# Reading a minibinder interface, swap by swap

Our target is a DUF3820 family protein from Gammaproteobacteria.

Target sequence: MAAPADPQLLLTLARPMLYGKYRGRRIIDLPEPYLVWLARSGFAAGALGQTLALAYEIKLNGLTPMVIPIINRMSE

Starting binder, our first reference: SVSPRLRILFLLAQELYPLGVKTRGKHKEKNEALEKAIAELGELIKAIRADPEKVNRELEENGEMDMLQARMKSMADVVMAAMEEADQ

Predicted complex (target, then binder):
């Protein structure tokens, strides 16, 4: 049984955005102002919304430089 | 109850710790900075797992979340640098 662990949540940041102006771009690569705008509008329900909220919090706290190398390594 | 920042730092620690342990095994000689990073990551993970809400409350009350984030960045840099050295 290969149930996902908590680190699998970080890997979702490499998935493509599914709608909007930046459709197809990795969620972690979305511009911070765009994520701020989504946060004010309310993130979608479900897995995509959870990943967008995580990306928002990562960028808001200046954690992107730490996260990117780890995600890139996990994606290999 | 637990801030998004602490949750993210916890997720990062949980990825960095096994990477550090694996990287240690690839080095011929002991890397003291890597050993310190592994030990600190292990203690951080242990503390958060035991009582995440207490850890969060204490960090926020003492104004220490920024310091923890900076320490995490330092440990991440050590692990990533050690990994690059082992790959060469």
């Amino acid at each position: 049984m290969a149930a996902p662990a908590d680190p699998q949540l970080l890997l979702t940041l490499a998935r493509p955005m599914l709608y909007g102006k930046y459709r197809g771009r990795r969620i972690i690569d979305l511009p911070e102002p765009y994520l701020v705008w989504l946060a004010r509008s309310g993130f979608a329900a479900g897995a995509l919304g959870q990943t967008l909220a995580l990306a928002y919090e990562i960028k808001l706290n200046g954690l992107t430089p730490m996260v990117i190398p780890i995600i890139n390594r996990m994606s290999e | 109850s637990v801030s998004p920042r602490l949750r993210i730092l916890f997720l990062l620690a949980q990825e960095l710790y096994p990477l550090g342990v694996k990287t240690r095994g690839k080095h011929k000689e002991k890397n003291e900075a890597l050993e310190k990073a592994i030990a600190e990551l292990g203690e951080l993970i242990k503390a958060i797992r035991a009582d995440p809400e207490k850890v969060n409350r204490e960090l926020e009350e003492n104004g220490e979340m920024d310091m923890l984030q900076a320490r995490m960045k330092s440990m991440a840099d050590v692990v990533m640098a050690a990994m690059e050295e082992a790959d060469q």

Every structure here is predicted, and every verdict on binding is computed from those models rather than measured.

## 1. Leu9Asn, Leu12Lys, Leu19Lys

We begin with Leu9Asn, Leu12Lys and Leu19Lys in the binder's first helix, and the variant scores far below the reference. Leu12 normally rests against target Met66 and Val67, while the other two leucines only graze the target. With all three polar, the model cannot place the binder reliably. A charge facing hydrophobic side chains is a plausible cause, though it is not tested alone.

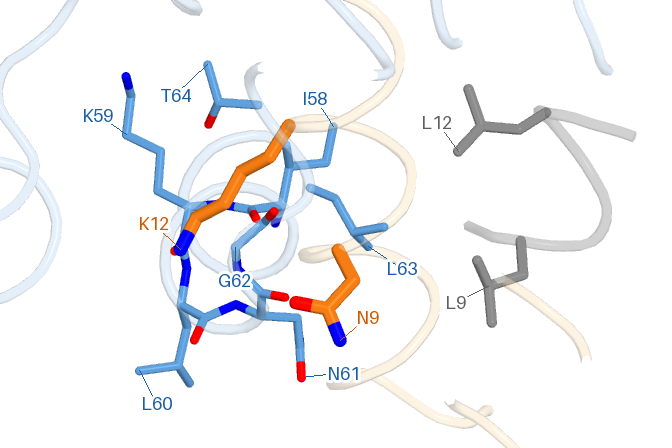
Leu12Lys and Leu9Asn laid onto the reference pose near target Ile58, Asn61 and Leu63, with old side chains gray, new ones orange and target residues blue. Each close-up shows one of several predicted models, with close polar atoms joined by dashes; a bond that most other predictions lack is treated as absent in the text.

## 2. Ile8Leu, Gln69Met, Lys73Glu

With Ile8Leu, Gln69Met and Lys73Glu, the modelled interface deteriorates sharply. In helix 1, Leu8 keeps isoleucine's contacts with target Ile58 and Leu63 but exchanges Leu54 and Glu57 for Asn61. In helix 4, Met69 lacks glutamine's hydrogen bond to the target's Asn61 backbone, and Glu73 brings a charge against target Leu63. Any of these could be costly.

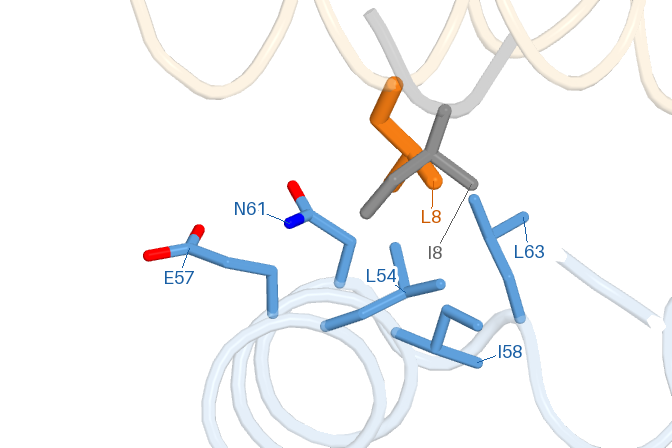
Ile8Leu among target Leu54, Glu57, Ile58, Asn61 and Leu63.

## 3. Arg5His, Lys73Val, Met83Tyr

Arg5His, Lys73Val and Met83Tyr make the design much less likely to bind, by the model. His5 still meets target Asn61, Val73 stays marginal, and Tyr83 even adds a hydrogen bond to target Arg73. Target Leu63 changes partners, from binder Ile8 to Leu9. These contacts do not explain so large a drop.

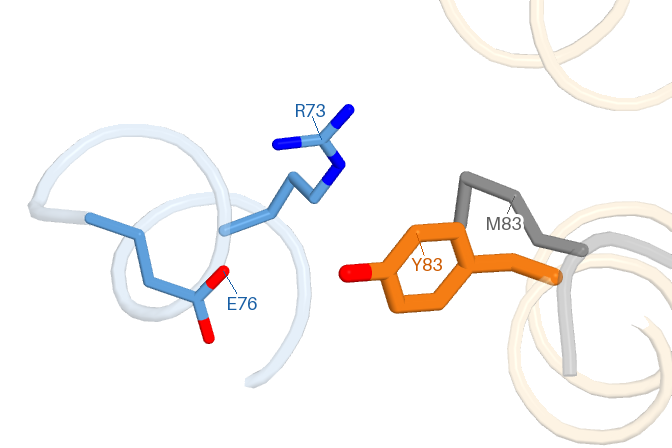
Met83Tyr beside target Arg73 and Glu76.

## 4. Arg5Glu, Leu9Gln, Lys73Glu

Next come Arg5Glu, Leu9Gln and Lys73Glu, which together score far below the reference. The original side chains lie by target Asn61, Leu63 and Met66, respectively, and the variant finds no dependable binding position. Two charge reversals and a lost leucine may leave this face too acidic or too polar.

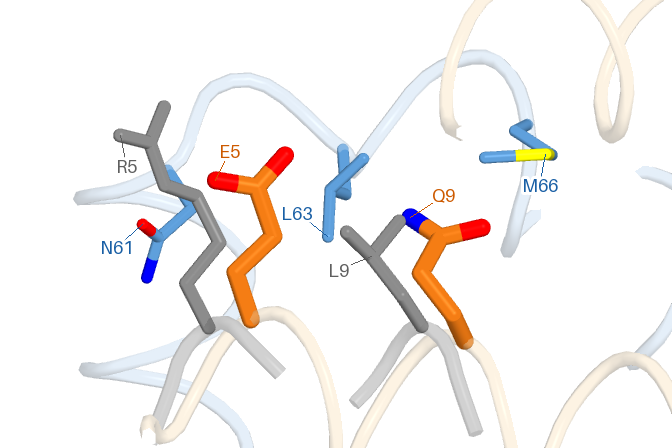
Arg5Glu and Leu9Gln with target Asn61, Leu63 and Met66.

## 5. Ala76Gln

Now take a single swap in helix 4, Ala76Gln: the modelled interface improves. Alanine touches only target Met66. Glutamine keeps that contact, reaches target Ile70 and forms a hydrogen bond to the Met66 backbone. Binder Leu12 also gains Ile70, although binder Met72 loosens from Met66. The longer side chain probably helps by covering hydrophobic surface while its amide finds a partner. This becomes our reference.

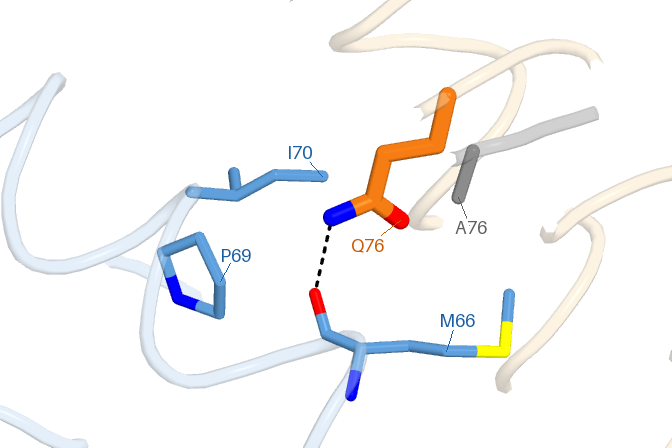
Ala76Gln beside target Met66, Pro69 and Ile70.

## 6. Leu11Phe

Leu11Phe, in helix 1, scores below the reference. Leucine lies against target Ala5, Asp6 and Leu10; the ring trades Asp6 for target Leu9, and binder Glu15 loses target Pro7. Both side chains are hydrophobic, so shape seems to matter here, with leucine fitting better than a rigid ring.

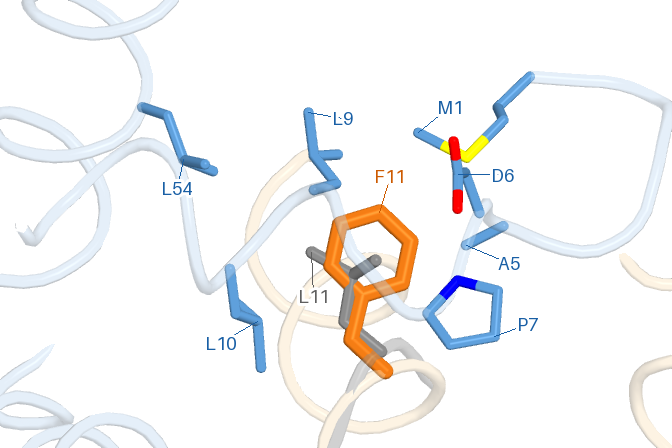
Leu11Phe near target Ala5, Asp6, Leu9 and Leu10.

## 7. Leu11Trp, Gln69Ile, Met83Glu

Combine Leu11Trp, Gln69Ile and Met83Glu, and the modelled interface deteriorates badly. Trp11 keeps target Leu10 but leaves Ala5 and Asp6 for Pro4, Leu9 and Leu54. Ile69 stays on target Leu63, and Glu83 adds a salt bridge to target Arg73, which does not rescue the variant. A poor aromatic fit at position 11 would agree with the previous result, but the other swaps may contribute.

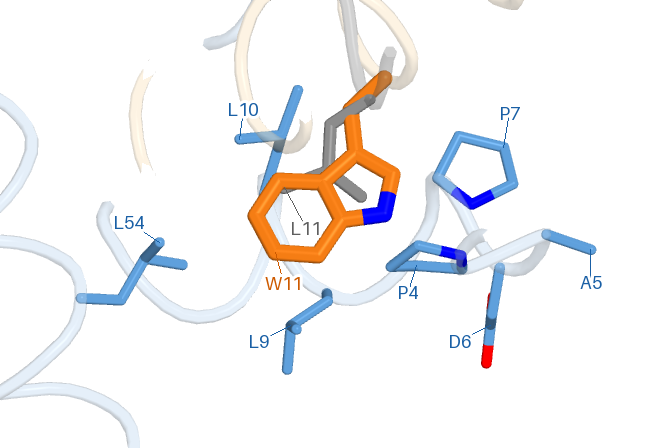
Leu11Trp among target Pro4, Leu9, Leu10 and Leu54.

## 8. Leu12Val, Gln14Glu, Gln76Ser

The variant with Leu12Val, Gln14Glu and Gln76Ser scores about level with the reference, which we keep. Val12 holds target Met66 and Ile70 but loses Val67, Glu14 leaves target Pro7, and Ser76 gives up the backbone hydrogen bond. Meanwhile, binder Leu9 and Met72 close in on target Met66, perhaps making up for those losses.

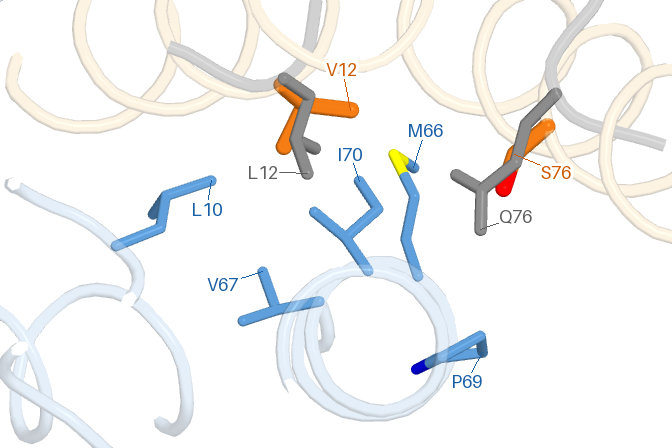
Leu12Val and Gln76Ser around target Met66, Val67 and Ile70.

## 9. Lys73Gln

On its own, Lys73Gln leaves the design about as likely to bind, by the model. Either side chain leans from helix 4 onto target Met66, suggesting that the positive charge is dispensable. Binder Arg7 gains target Met1 and binder Leu12 gains target Leu10, with no evident benefit. The lysine stays.

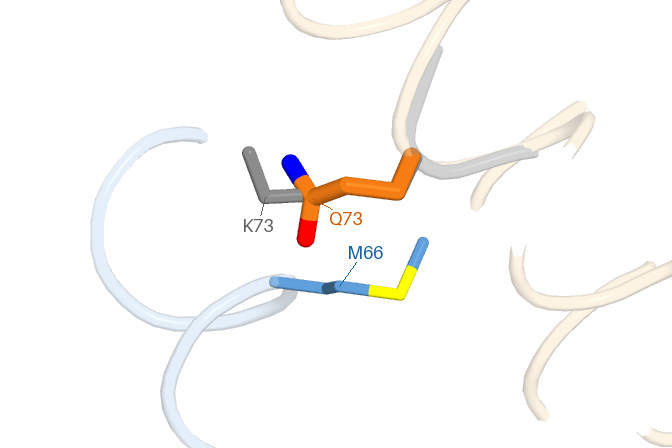
Lys73Gln next to target Met66.

## 10. Val2Tyr, Glu15Ile, Met72Trp

Val2Tyr, Glu15Ile and Met72Trp together score below the reference. Tyr2, in the opening loop, only brushes target Pro4. Ile15 keeps glutamate's contacts with target Pro7, Ile70 and Met74 and adds Leu10, while Trp72 settles on target Met66. Binder Met80, however, loses target Ile70. The cause is unclear, but notice that extra hydrophobic contact does not guarantee a better prediction.

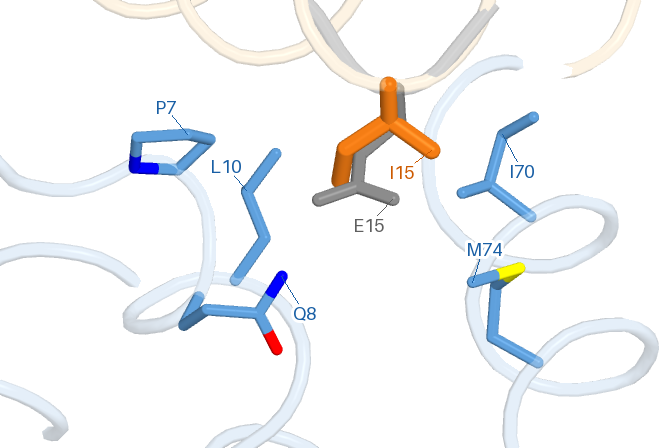
Glu15Ile among target Pro7, Leu10, Ile70 and Met74.

## 11. Pro4Asn, Leu12Tyr, Pro52Asn

After Pro4Asn, Leu12Tyr and Pro52Asn, the model finds binding much less likely. The binder shifts: position 4 leaves target Glu57, and position 12 leaves target Met66, Val67 and Ile70. Position 52, in helix 3, has no consistent partner before or after. Tyrosine may be too bulky for leucine's place, though replacing two prolines could also alter the binder's backbone.

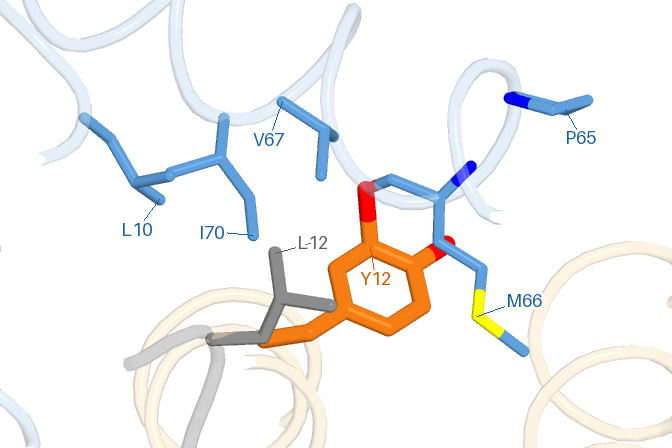
Leu12Tyr with target Leu10, Pro65, Met66, Val67 and Ile70.

## 12. Gln14Ile, Glu15Ala, Met83Val

With Gln14Ile, Glu15Ala and Met83Val, the variant scores above the reference. In helix 1, Ile14 extends glutamine's contact with target Pro7 to Ala5 and Asp6. Ala15 only skims target Pro7, Ile70 and Met74, where glutamate sat, and Val83 retains target Arg73. Removing a charge from hydrophobic surroundings may help, but we cannot separate the three swaps. All are carried forward.

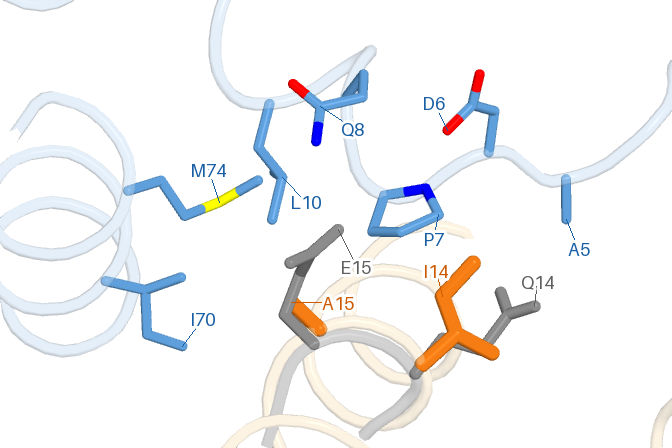
Glu15Ala and Gln14Ile near target Ala5, Asp6, Pro7, Ile70 and Met74.

## 13. Ala15Ile, Gln69Tyr, Lys73Val

Introduce Ala15Ile, Gln69Tyr and Lys73Val, and the modelled interface deteriorates steeply. Ile15 presses on target Pro7, Leu10, Ile70 and Met74, which alanine hardly reaches. Tyr69 keeps target Leu63, adding Met66 and a hydrogen bond to the Gly62 backbone, while Val73 stays on target Met66. The contacts offer no clear explanation, although Ile15 and Val73 have each appeared in a losing combination before.

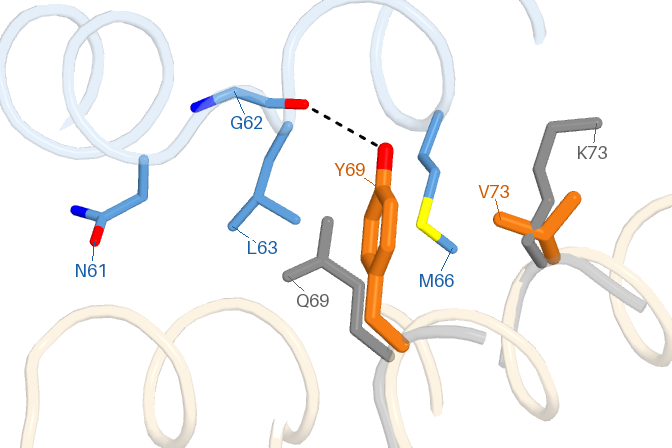
Gln69Tyr and Lys73Val beside target Asn61, Gly62, Leu63 and Met66.

## 14. Leu12Tyr

Here is Leu12Tyr by itself, and it scores far below the reference. Tyrosine keeps target Met66 and Ile70 and forms a hydrogen bond to the Met66 backbone, but loses Val67. Binder Gln76 also slips off target Ile70. Valine lost Val67 too, in a variant that held level, so the ring's bulk or its polar hydroxyl is the likelier problem.

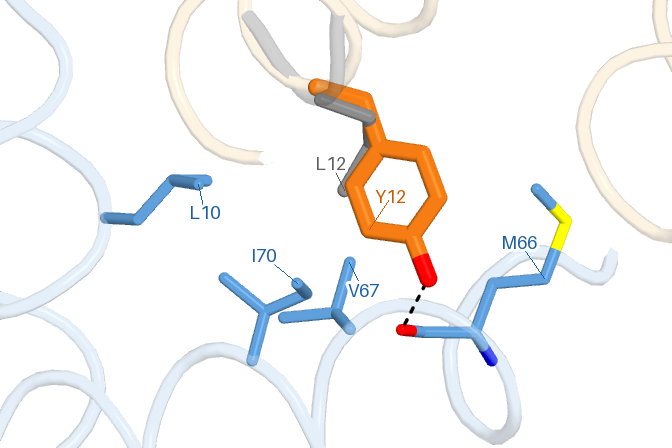
Leu12Tyr among target Leu10, Met66, Val67 and Ile70.

## 15. Arg5Lys, Arg7Ala, Ile14Gln

Three swaps in helix 1, Arg5Lys, Arg7Ala and Ile14Gln, make the design more likely to bind, by the model. Lys5 keeps target Asn61, and Ala7 keeps target Met1. Gln14 holds target Ala5 and Pro7, drops Asp6 and forms a hydrogen bond to the target's Pro4 backbone.

Now consider the chain ends. Binder Phe10 loses target Met1 and Ala5, but binder Ser1 meets Met1, and binder Val2 makes a backbone-to-backbone hydrogen bond with it while touching target Ala3. Trimming Arg7 may make room for this pairing, though no variant isolates that swap. This is our new reference.

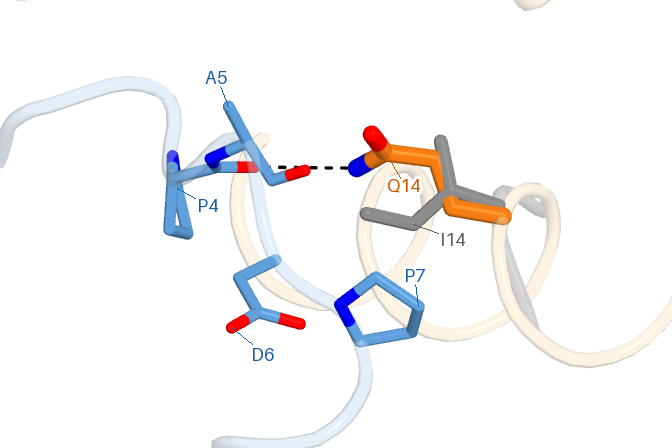
Ile14Gln alongside target Pro4, Ala5, Asp6 and Pro7.

## 16. Pro4His, Ala7Gln, Leu11Phe

Pro4His, Ala7Gln and Leu11Phe give a variant that scores below the reference. His4 gains a hydrogen bond to target Glu57, but both it and Gln7 lose target Met1. Phe11 exchanges target Pro4 for Ala5 and Leu54, and binder Ser1 and Val2 release the target's N-terminus. That release may explain the decline, and recall that Leu11Phe was also unfavorable alone.

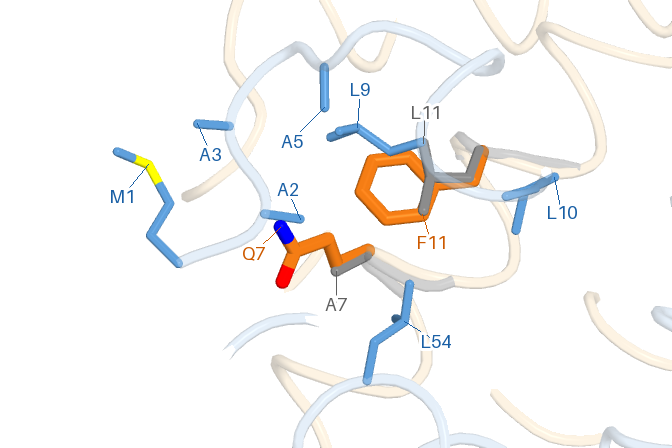
Leu11Phe and Ala7Gln near target Met1, Ala2, Leu9, Leu10 and Leu54.

## What this target wants

The best design overall is variant 15, which scores far above the start. It carries Arg5Lys, Arg7Ala, Glu15Ala, Ala76Gln and Met83Val, with position 14 back at glutamine.

Final sequence: SVSPKLAILFLLAQALYPLGVKTRGKHKEKNEALEKAIAELGELIKAIRADPEKVNRELEENGEMDMLQARMKSMQDVVMAAVEEADQ

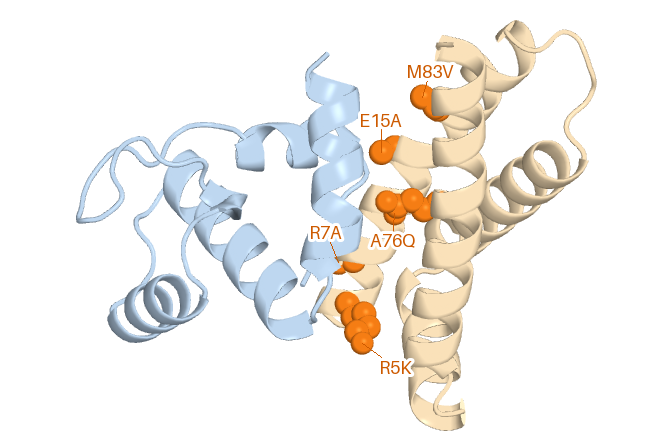
The final complex, with the target pale blue, the binder pale orange and side chains that differ from the start as orange spheres.

The predictions favor aliphatic side chains along helix 1: Ile8 against target Ile58 and Leu63, Leu11 against target Leu9 and Leu10, and Leu12 against target Met66, Val67 and Ile70. Around them, the best model has small residues at 7 and 15 and lysine at 5, with Val2 and Gln14 hydrogen bonding to the target's N-terminal backbone, although the support for these comes from combined swaps.

On helix 4, the predictions favor glutamine over alanine at 76, reaching the target's Met66 backbone. Binder Gln69 covers target Leu63, Met80 meets target Pro69, and Val83 lies against target Arg73, which forms a salt bridge with binder Asp87.

The clearest things to avoid, by the model, are aromatic rings at binder positions 11 and 12. Combinations that make Leu9 polar, replace Gln69, or put isoleucine at 15 or glutamate or valine at 73 also fare poorly. Above all, the predictions favor a well-fitting hydrophobic core, and an added hydrogen bond or salt bridge does not appear to make up for disturbing it.